A binder that sits on a protein's exposed strands and loops must compete with water: each polar group it covers needs a new partner, and each nonpolar patch needs a side chain that fits. The target here, a ferrous iron transporter FeoA-like domain-containing protein from Helicobacter, presents such a mixed surface, with backbone amides, hydroxyls, charges and hydrophobic groups close together. All the structures and binding effects that follow are computed, not measured.

The target sequence is: MNLYDCQKGKHYKITQLKTQDEILKHRLLTMGIYENAIISISHTTLTKSTIAVMIGNTQIALRGNEAKSIEVVAL

The starting design, an 86-residue minibinder, is: DFPFKQAGDLKGASKLELRDMAIITLQVFNGIPKPPSKLGKERKIRRMLKELFDFIDKQGDVKGVVQIIENAIKKIIAAITDYVNN

Co-folded model of the target and the binder:
Amino acid sequence: MNLYDCQKGKHYKITQLKTQDEILKHRLLTMGIYENAIISISHTTLTKSTIAVMIGNTQIALRGNEAKSIEVVAL
Amino acid sequence: DFPFKQAGDLKGASKLELRDMAIITLQVFNGIPKPPSKLGKERKIRRMLKELFDFIDKQGDVKGVVQIIENAIKKIIAAITDYVNN
Repeated sequence: MNLYDCQKGKHYKITQLKTQDEILKHRLLTMGIYENAIISISHTTLTKSTIAVMIGNTQIALRGNEAKSIEVVAL
Repeated sequence: DFPFKQAGDLKGASKLELRDMAIITLQVFNGIPKPPSKLGKERKIRRMLKELFDFIDKQGDVKGVVQIIENAIKKIIAAITDYVNN
């Protein structure tokens, strides 16, 4: 499943980054968004065009399409 | 410290995406402890957010002002970071 479709307040493990945008991929890696990292959704909006996620002690705003490129499994 | 960051830039963002980013920034700020000793900084950040929402909401088409809006969001994120750290 992808991060965009995840439930707020549950923890997930990242399995794959599917993005073809190398700049975005590099930024995600430097922020701790990589395979096997534990991630959760901290804030959403009604439309989910942007979401906030927690990884470690870092809170990261993701555009909806960025979140759809991140594959996860439930923990 | 308190890291809150945007992953990608907002190039090509719709009005809806920009407004959602502002909402997320407000929600992040609302989740931070607000001691009375920081009331002045808190009010400043809330005014910055209100002005940003007002600016976004009056745009018919955000093409041409996306960078202005993203820069405003970055300034607000920096102010929130300062609020947490000082």

The binder's first strand pairs with the target's backbone at Gln59 and Ala61. The following loop passes target Arg27, Arg63 and Glu66, and the first helix lies across the target segment from His43 to Ala52. Each mutant is made from, and compared with, the best design so far, called the incumbent.

Modeling suggests that, upon P3K, the binder gains a great deal of affinity. This strand position keeps its packing against target Thr58 and its backbone hydrogen bond to target Gln59, and adds a backbone bond to target Asn57. Lysine has the amide hydrogen that proline lacks, so longer strand pairing is a likely explanation. The mutant becomes the incumbent.

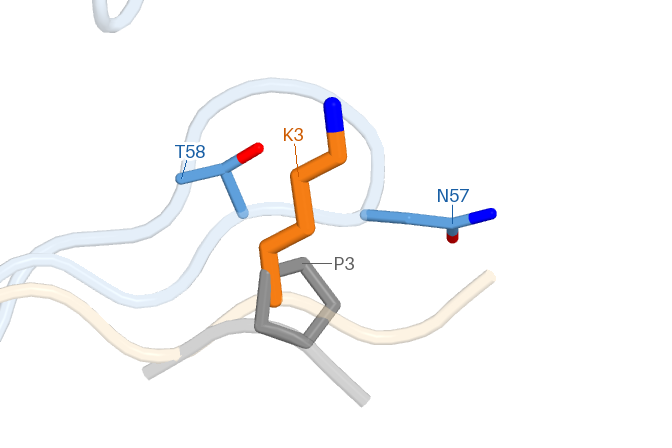
P3K is shown with the old side chain in gray, the new one in orange, and target Asn57 and Thr58 in blue. Only one of the repeated predictions is pictured each time, with dashes for its possible hydrogen bonds; the text goes by what most predictions agree on, which may be fewer bonds.

With V28I, predicted binding comes out about equal to the incumbent's. Val28, in the binder's first helix, rests against target Gln59, and isoleucine also reaches target His43 and Ala52. There seems to be room for the extra carbon but little reward for it, and valine stays.

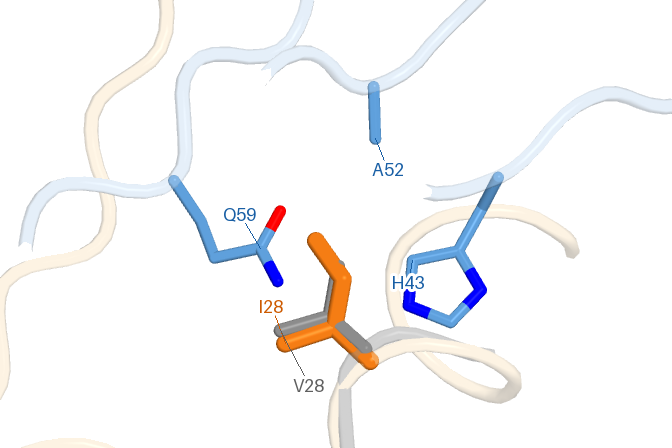
V28I is shown beside target His43, Ala52 and Gln59.

Versus the incumbent, the A13W mutant is predicted to be the weaker binder. The loop alanine only grazes target Arg63, whereas tryptophan lies against both that residue and target Thr50. However, the backbone bonds from binder Lys3 to target Asn57 and from binder Ala7 to target Arg27 disappear. Accommodating the ring may disturb the neighboring strand and loop.

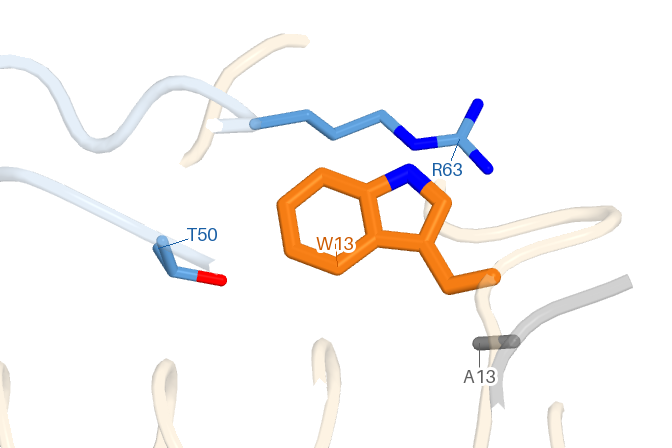
A13W is shown with target Thr50 and Arg63.

Given D20L, computed binding drops sharply. Asp20, in the binder's first helix, hydrogen-bonds to target Thr45, Thr47 and Ser49, a cluster of hydroxyls well suited to a carboxylate. A leucine side chain can accept no hydrogen bonds, which probably accounts for the loss, although the mutant cannot be placed reliably on the target.

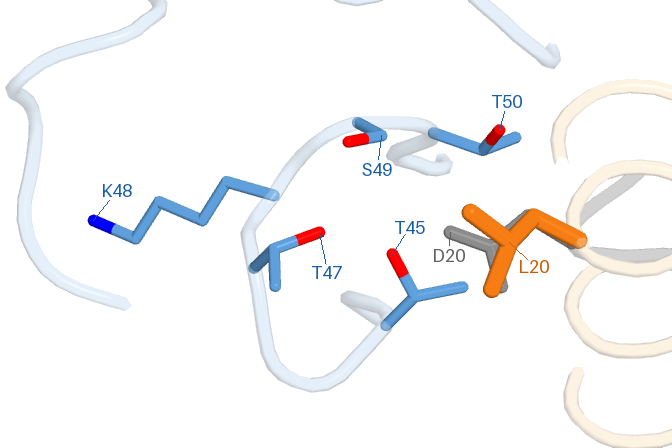
D20L is shown among target Thr45, Thr47, Lys48, Ser49 and Thr50.

Modeling suggests that F2R costs the binder affinity. Binder Phe2, just ahead of the strand, leans on target Gln59, while arginine only brushes target Met54, Asn57 and Gln59. A flat ring apparently covers this spot better than a flexible, charged chain, and the contacts gained elsewhere do not compensate.

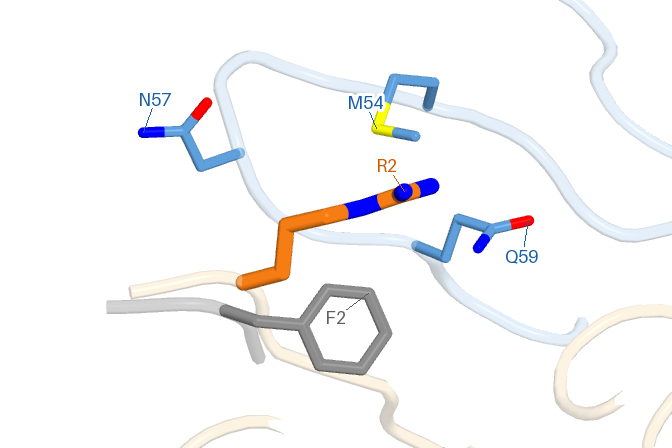
F2R is shown near target Met54, Asn57 and Gln59.

With F4D, predicted binding comes out far weaker than the incumbent's. Phe4, in the binder's strand, packs against target Gln59, and the aspartate mutant yields no trustworthy arrangement of the complex. The large nonpolar ring may help hold the strand in position for pairing, a job for which a short polar group is poorly suited.

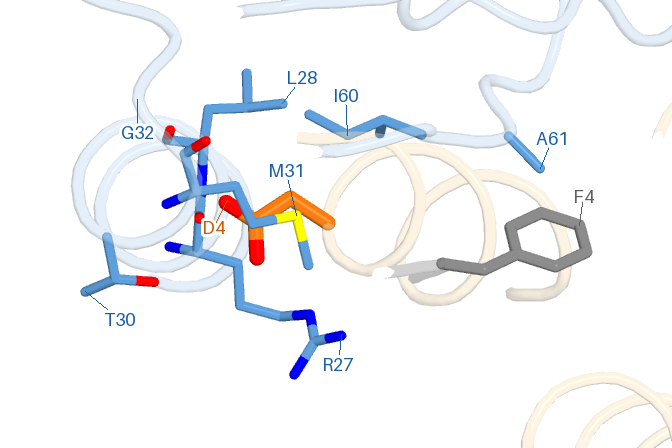
F4D is laid onto the incumbent's pose, near target residues including Arg27, Met31, Ile60 and Ala61.

Versus the incumbent, the E17Q mutant is expected to bind much more weakly. Glu17, in the binder's first helix, forms a salt bridge with target Arg63. Glutamine is nearly the same shape and still hydrogen-bonds to that arginine, so the comparison points to the negative charge as the important feature. Binder Met21 also loses its hold on target Thr50.

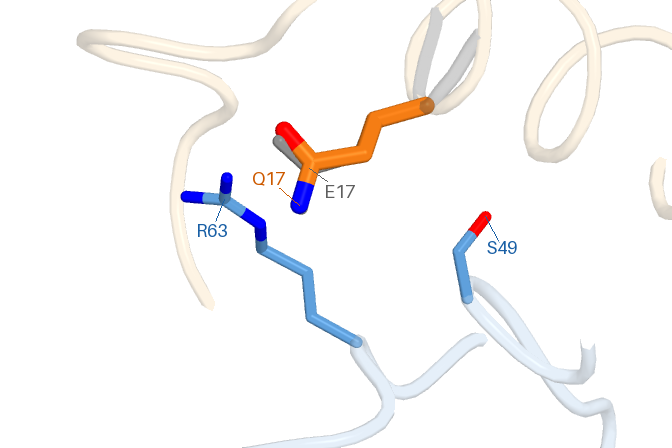
E17Q is shown with target Ser49 and Arg63.

Given A7P, modeled binding falls steeply. In the binder's loop, Ala7 uses its backbone to bond with target Arg27 and Ala61. Proline adds packing against target Leu28, Met31, Ile60 and Leu62 but, having no amide hydrogen, gives up the bond to Ala61. Binder Gly8 also loses its bond to target Glu66. The loop's backbone fit seems to matter more than added nonpolar contact.

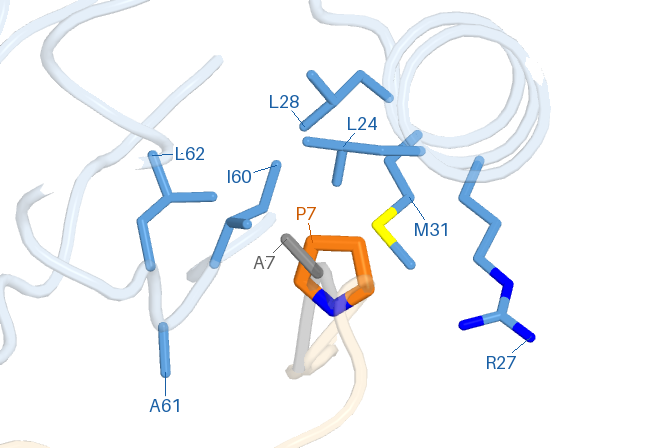
A7P is shown among target Leu24, Arg27, Leu28, Met31, Ile60, Ala61 and Leu62.

Modeling suggests that, upon E17S, the binder loses much of its affinity. The salt bridge gives way to glancing contact with target Ser49, Thr50 and Arg63, and the backbone of binder Lys11 also releases that arginine. Serine evidently offers neither the charge nor the reach of glutamate.

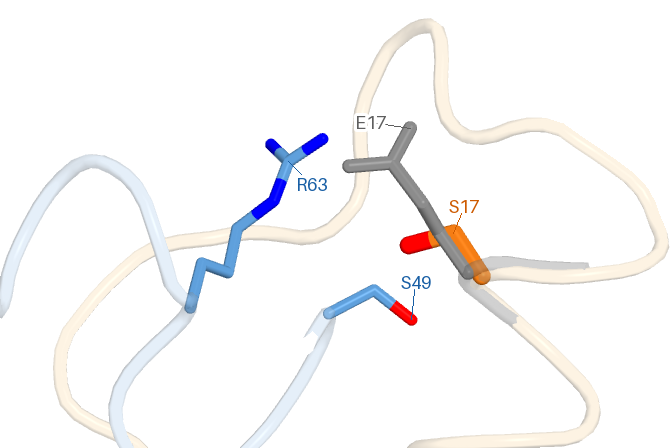
E17S is shown beside target Ser49 and Arg63.

With I23E, predicted binding comes out stronger than the incumbent's. Both side chains pack against target Thr45 from the binder's first helix. Nearby, binder Asp20 gains packing and a hydrogen bond to the backbone of target Thr50, while binder Met21 loses its bond to that residue. The helix may seat better, though these shifts do not fully explain the gain. The incumbent now carries P3K and I23E.

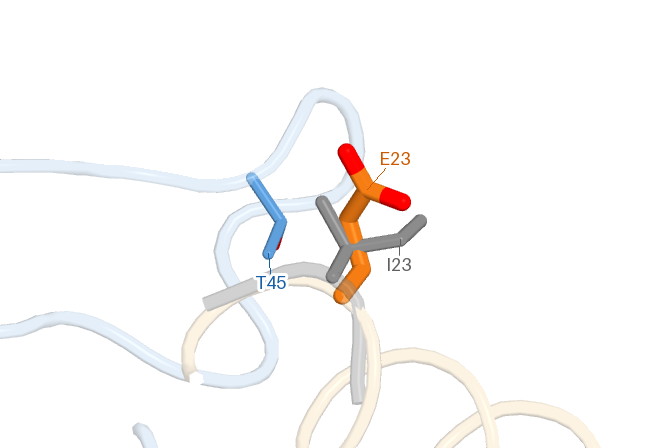
I23E is shown next to target Thr45.

Versus this incumbent, the D20W mutant is predicted to be by far the weaker binder. Tryptophan rests on target Ser49 but forfeits the aspartate's hydrogen bonds to target Thr45, Thr47, Ser49 and Thr50, and binder Gln27 loses its bond to the backbone of target Thr44. As with leucine, hydrophobic bulk appears to be no substitute for a compact acceptor.

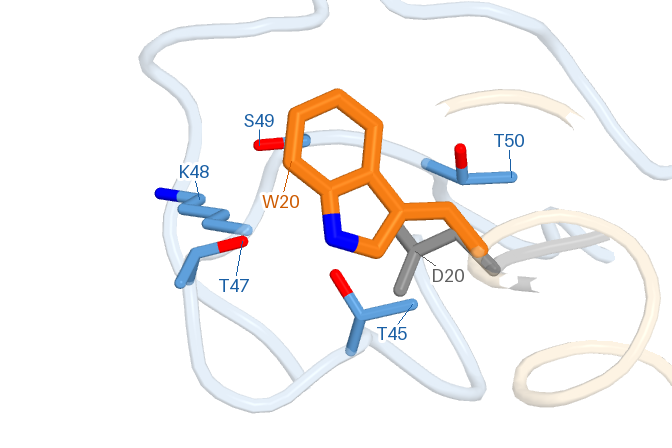
D20W is shown with target Thr45, Thr47, Lys48, Ser49 and Thr50.

Given A7N, computed binding drops a long way. Asparagine keeps the backbone bond to target Ala61, touches target Met31 and Leu62, and bonds to target Glu66. Yet the backbone of binder residues 6 and 7 lets go of target Arg27, binder Gly8 lets go of Glu66, and binder Leu10 leaves target Arg63. Together with the proline result, this suggests that side chains larger than alanine distort the loop.

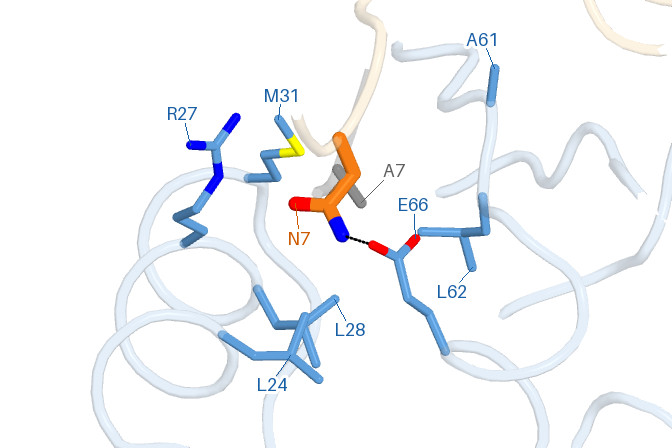
A7N is shown among target Leu24, Arg27, Leu28, Met31, Ala61, Leu62 and Glu66.

Modeling suggests that V28E greatly lowers the binder's affinity. In the present incumbent, the valine contacts target His43 and Gln59, and glutamate adds hydrogen bonds to both. Elsewhere, binder Phe2, Lys3 and Gly8 lose contacts with target Gln59, Asn57 and Glu66, respectively. The new bonds probably cannot repay those losses and the cost of stripping water from a carboxylate.

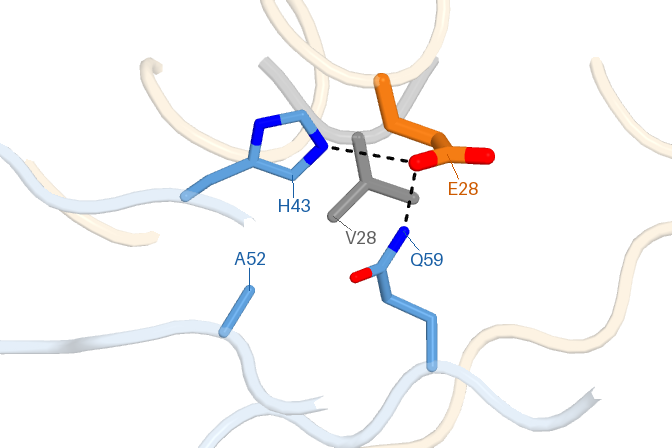
V28E is shown with target His43, Ala52 and Gln59.

With K5L, predicted binding comes out roughly level with the incumbent's. Like lysine, leucine lies against target Met31 and preserves the strand's backbone bonds to target Gln59 and Ala61, and it also touches target Thr58. The position seems to work through its backbone and aliphatic carbons, with little need for charge. Lysine is retained.

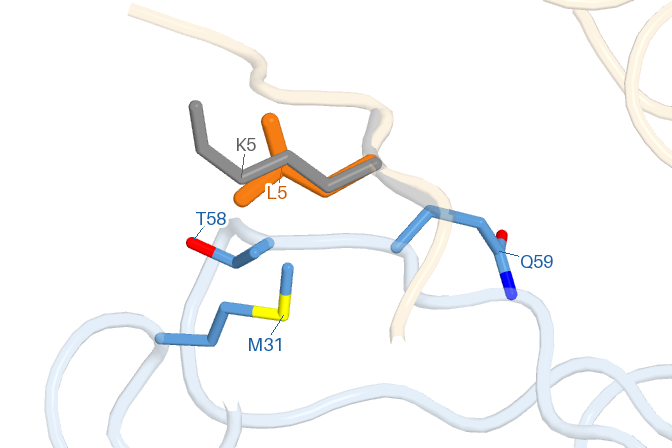
K5L is shown beside target Met31, Thr58 and Gln59.

Versus the incumbent, the I77M mutant is expected to be the stronger binder. Ile77, in the binder's third helix, makes no consistent contact with the target, and methionine only skims target Ala61. The contacts do not explain the gain, although altered packing behind the interface is one possibility. I77M joins P3K and I23E in the incumbent.

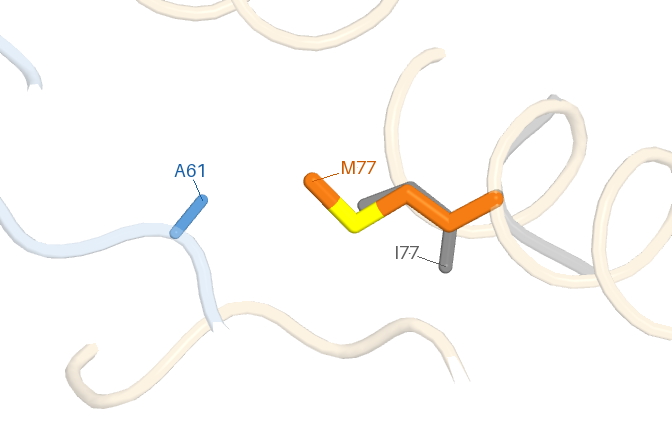
I77M is shown near target Ala61.

Given Q27F, modeled binding stays about level. Gln27, in the binder's first helix, packs against target His43 and hydrogen-bonds to it and to the backbone of target Thr44. Phenylalanine gives up the bonds and spreads over target His43, Thr44 and Thr45. The trade appears even, and the edit is not kept.

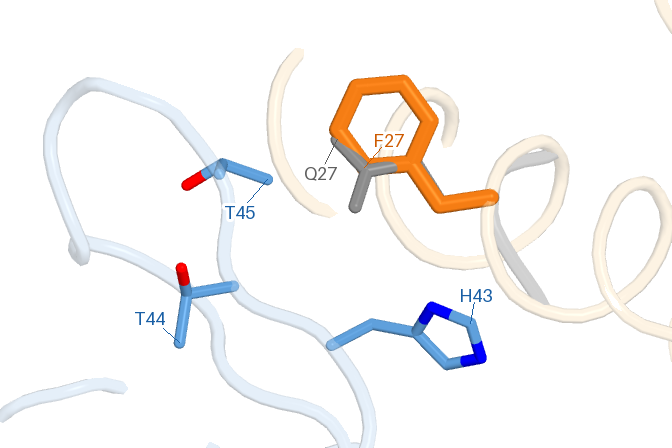
Q27F is shown with target His43, Thr44 and Thr45.

Modeling suggests that, upon F4S, the binder suffers a large loss of affinity. Serine scarcely reaches target Gln59, where the ring rests in the incumbent, and binder Ala7 slips off target Leu62. Since neutral serine and charged aspartate both fare badly, removal of the ring is the likely common cause.

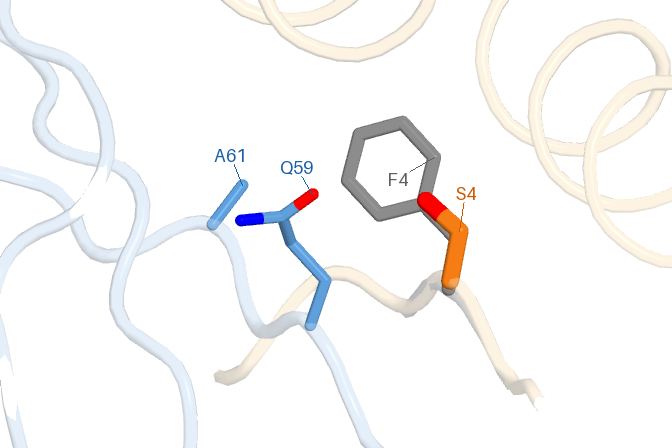
F4S is shown beside target Gln59 and Ala61.

With I24Q, predicted binding comes out much weaker than the incumbent's. From the binder's first helix, Ile24 nestles among target His43, Thr44, Thr45, Thr50, Ile51 and Ala52. No dependable model of the mutant complex emerges, but glutamine would presumably bury a polar amide where a branched hydrocarbon fits.

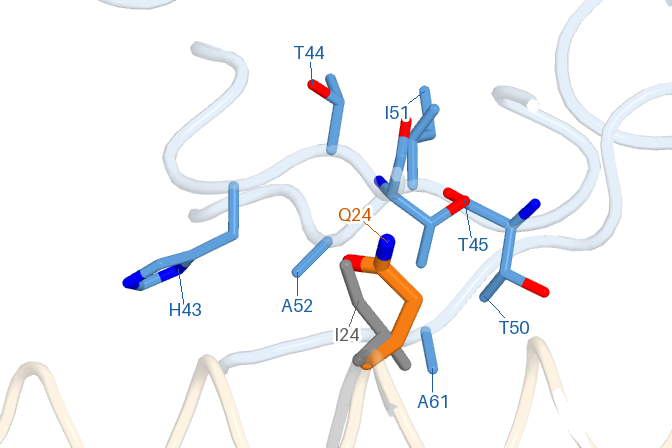
I24Q is laid onto the incumbent's pose, among target His43, Thr44, Thr45, Thr50, Ile51, Ala52 and Ala61.

Versus the incumbent, the E17F mutant is predicted to bind far more weakly. The ring lies against target Ser49 and Arg63, but the salt bridge is gone, and binder Leu10 and Lys11 lose their contacts with the same arginine. Glutamine, serine and phenylalanine differ widely in size and polarity, so their shared lack of charge is the simplest explanation.

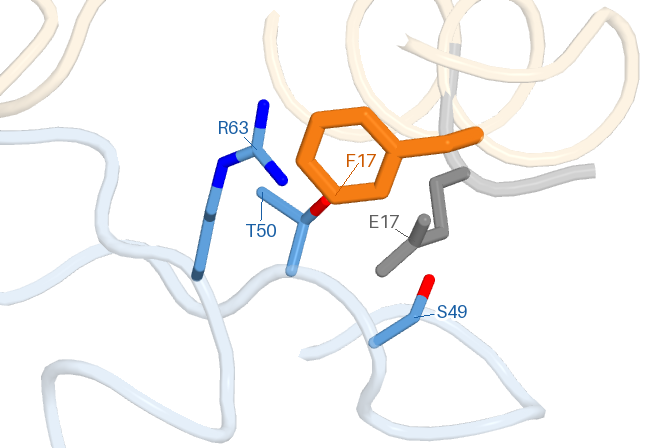
E17F is shown with target Ser49, Thr50 and Arg63.

The best design overall carries P3K, I23E and I77M. Its interface is modeled with confidence, and it is predicted to bind far better than the starting design.

Its sequence is: DFKFKQAGDLKGASKLELRDMAEITLQVFNGIPKPPSKLGKERKIRRMLKELFDFIDKQGDVKGVVQIIENAIKKIMAAITDYVNN

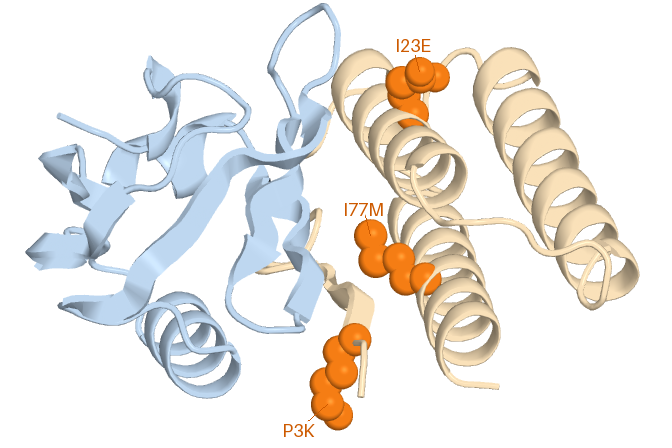
The whole final complex is shown with the target in pale blue, the binder in pale orange, and the side chains introduced by P3K, I23E and I77M as orange spheres.

Against this target, the predictions favor a binder strand whose backbone is free to pair with target Asn57, Gln59 and Ala61. That means avoiding proline at binder position 3 and keeping phenylalanine at position 2 and especially at position 4, while either lysine or leucine serves at position 5. In the binder's loop, they favor small alanines at positions 7 and 13, which appear to leave the backbone bonds undisturbed.

On the binder's first helix, the predictions rest most heavily on Glu17 as the counter-charge to target Arg63, Asp20 as the acceptor for the target's threonine and serine cluster, and Ile24 as the nonpolar contact with the target's strands. They prefer glutamate to isoleucine at binder position 23, accept glutamine or phenylalanine at 27, and favor valine or isoleucine over glutamate at 28. At the edge of the interface, methionine is preferred at binder position 77. The edits to avoid are those that remove a paired carboxylate, put a polar group in place of a well-packed hydrophobic one, or gain side-chain contact at the expense of the backbone hydrogen bonds of the strand and loop.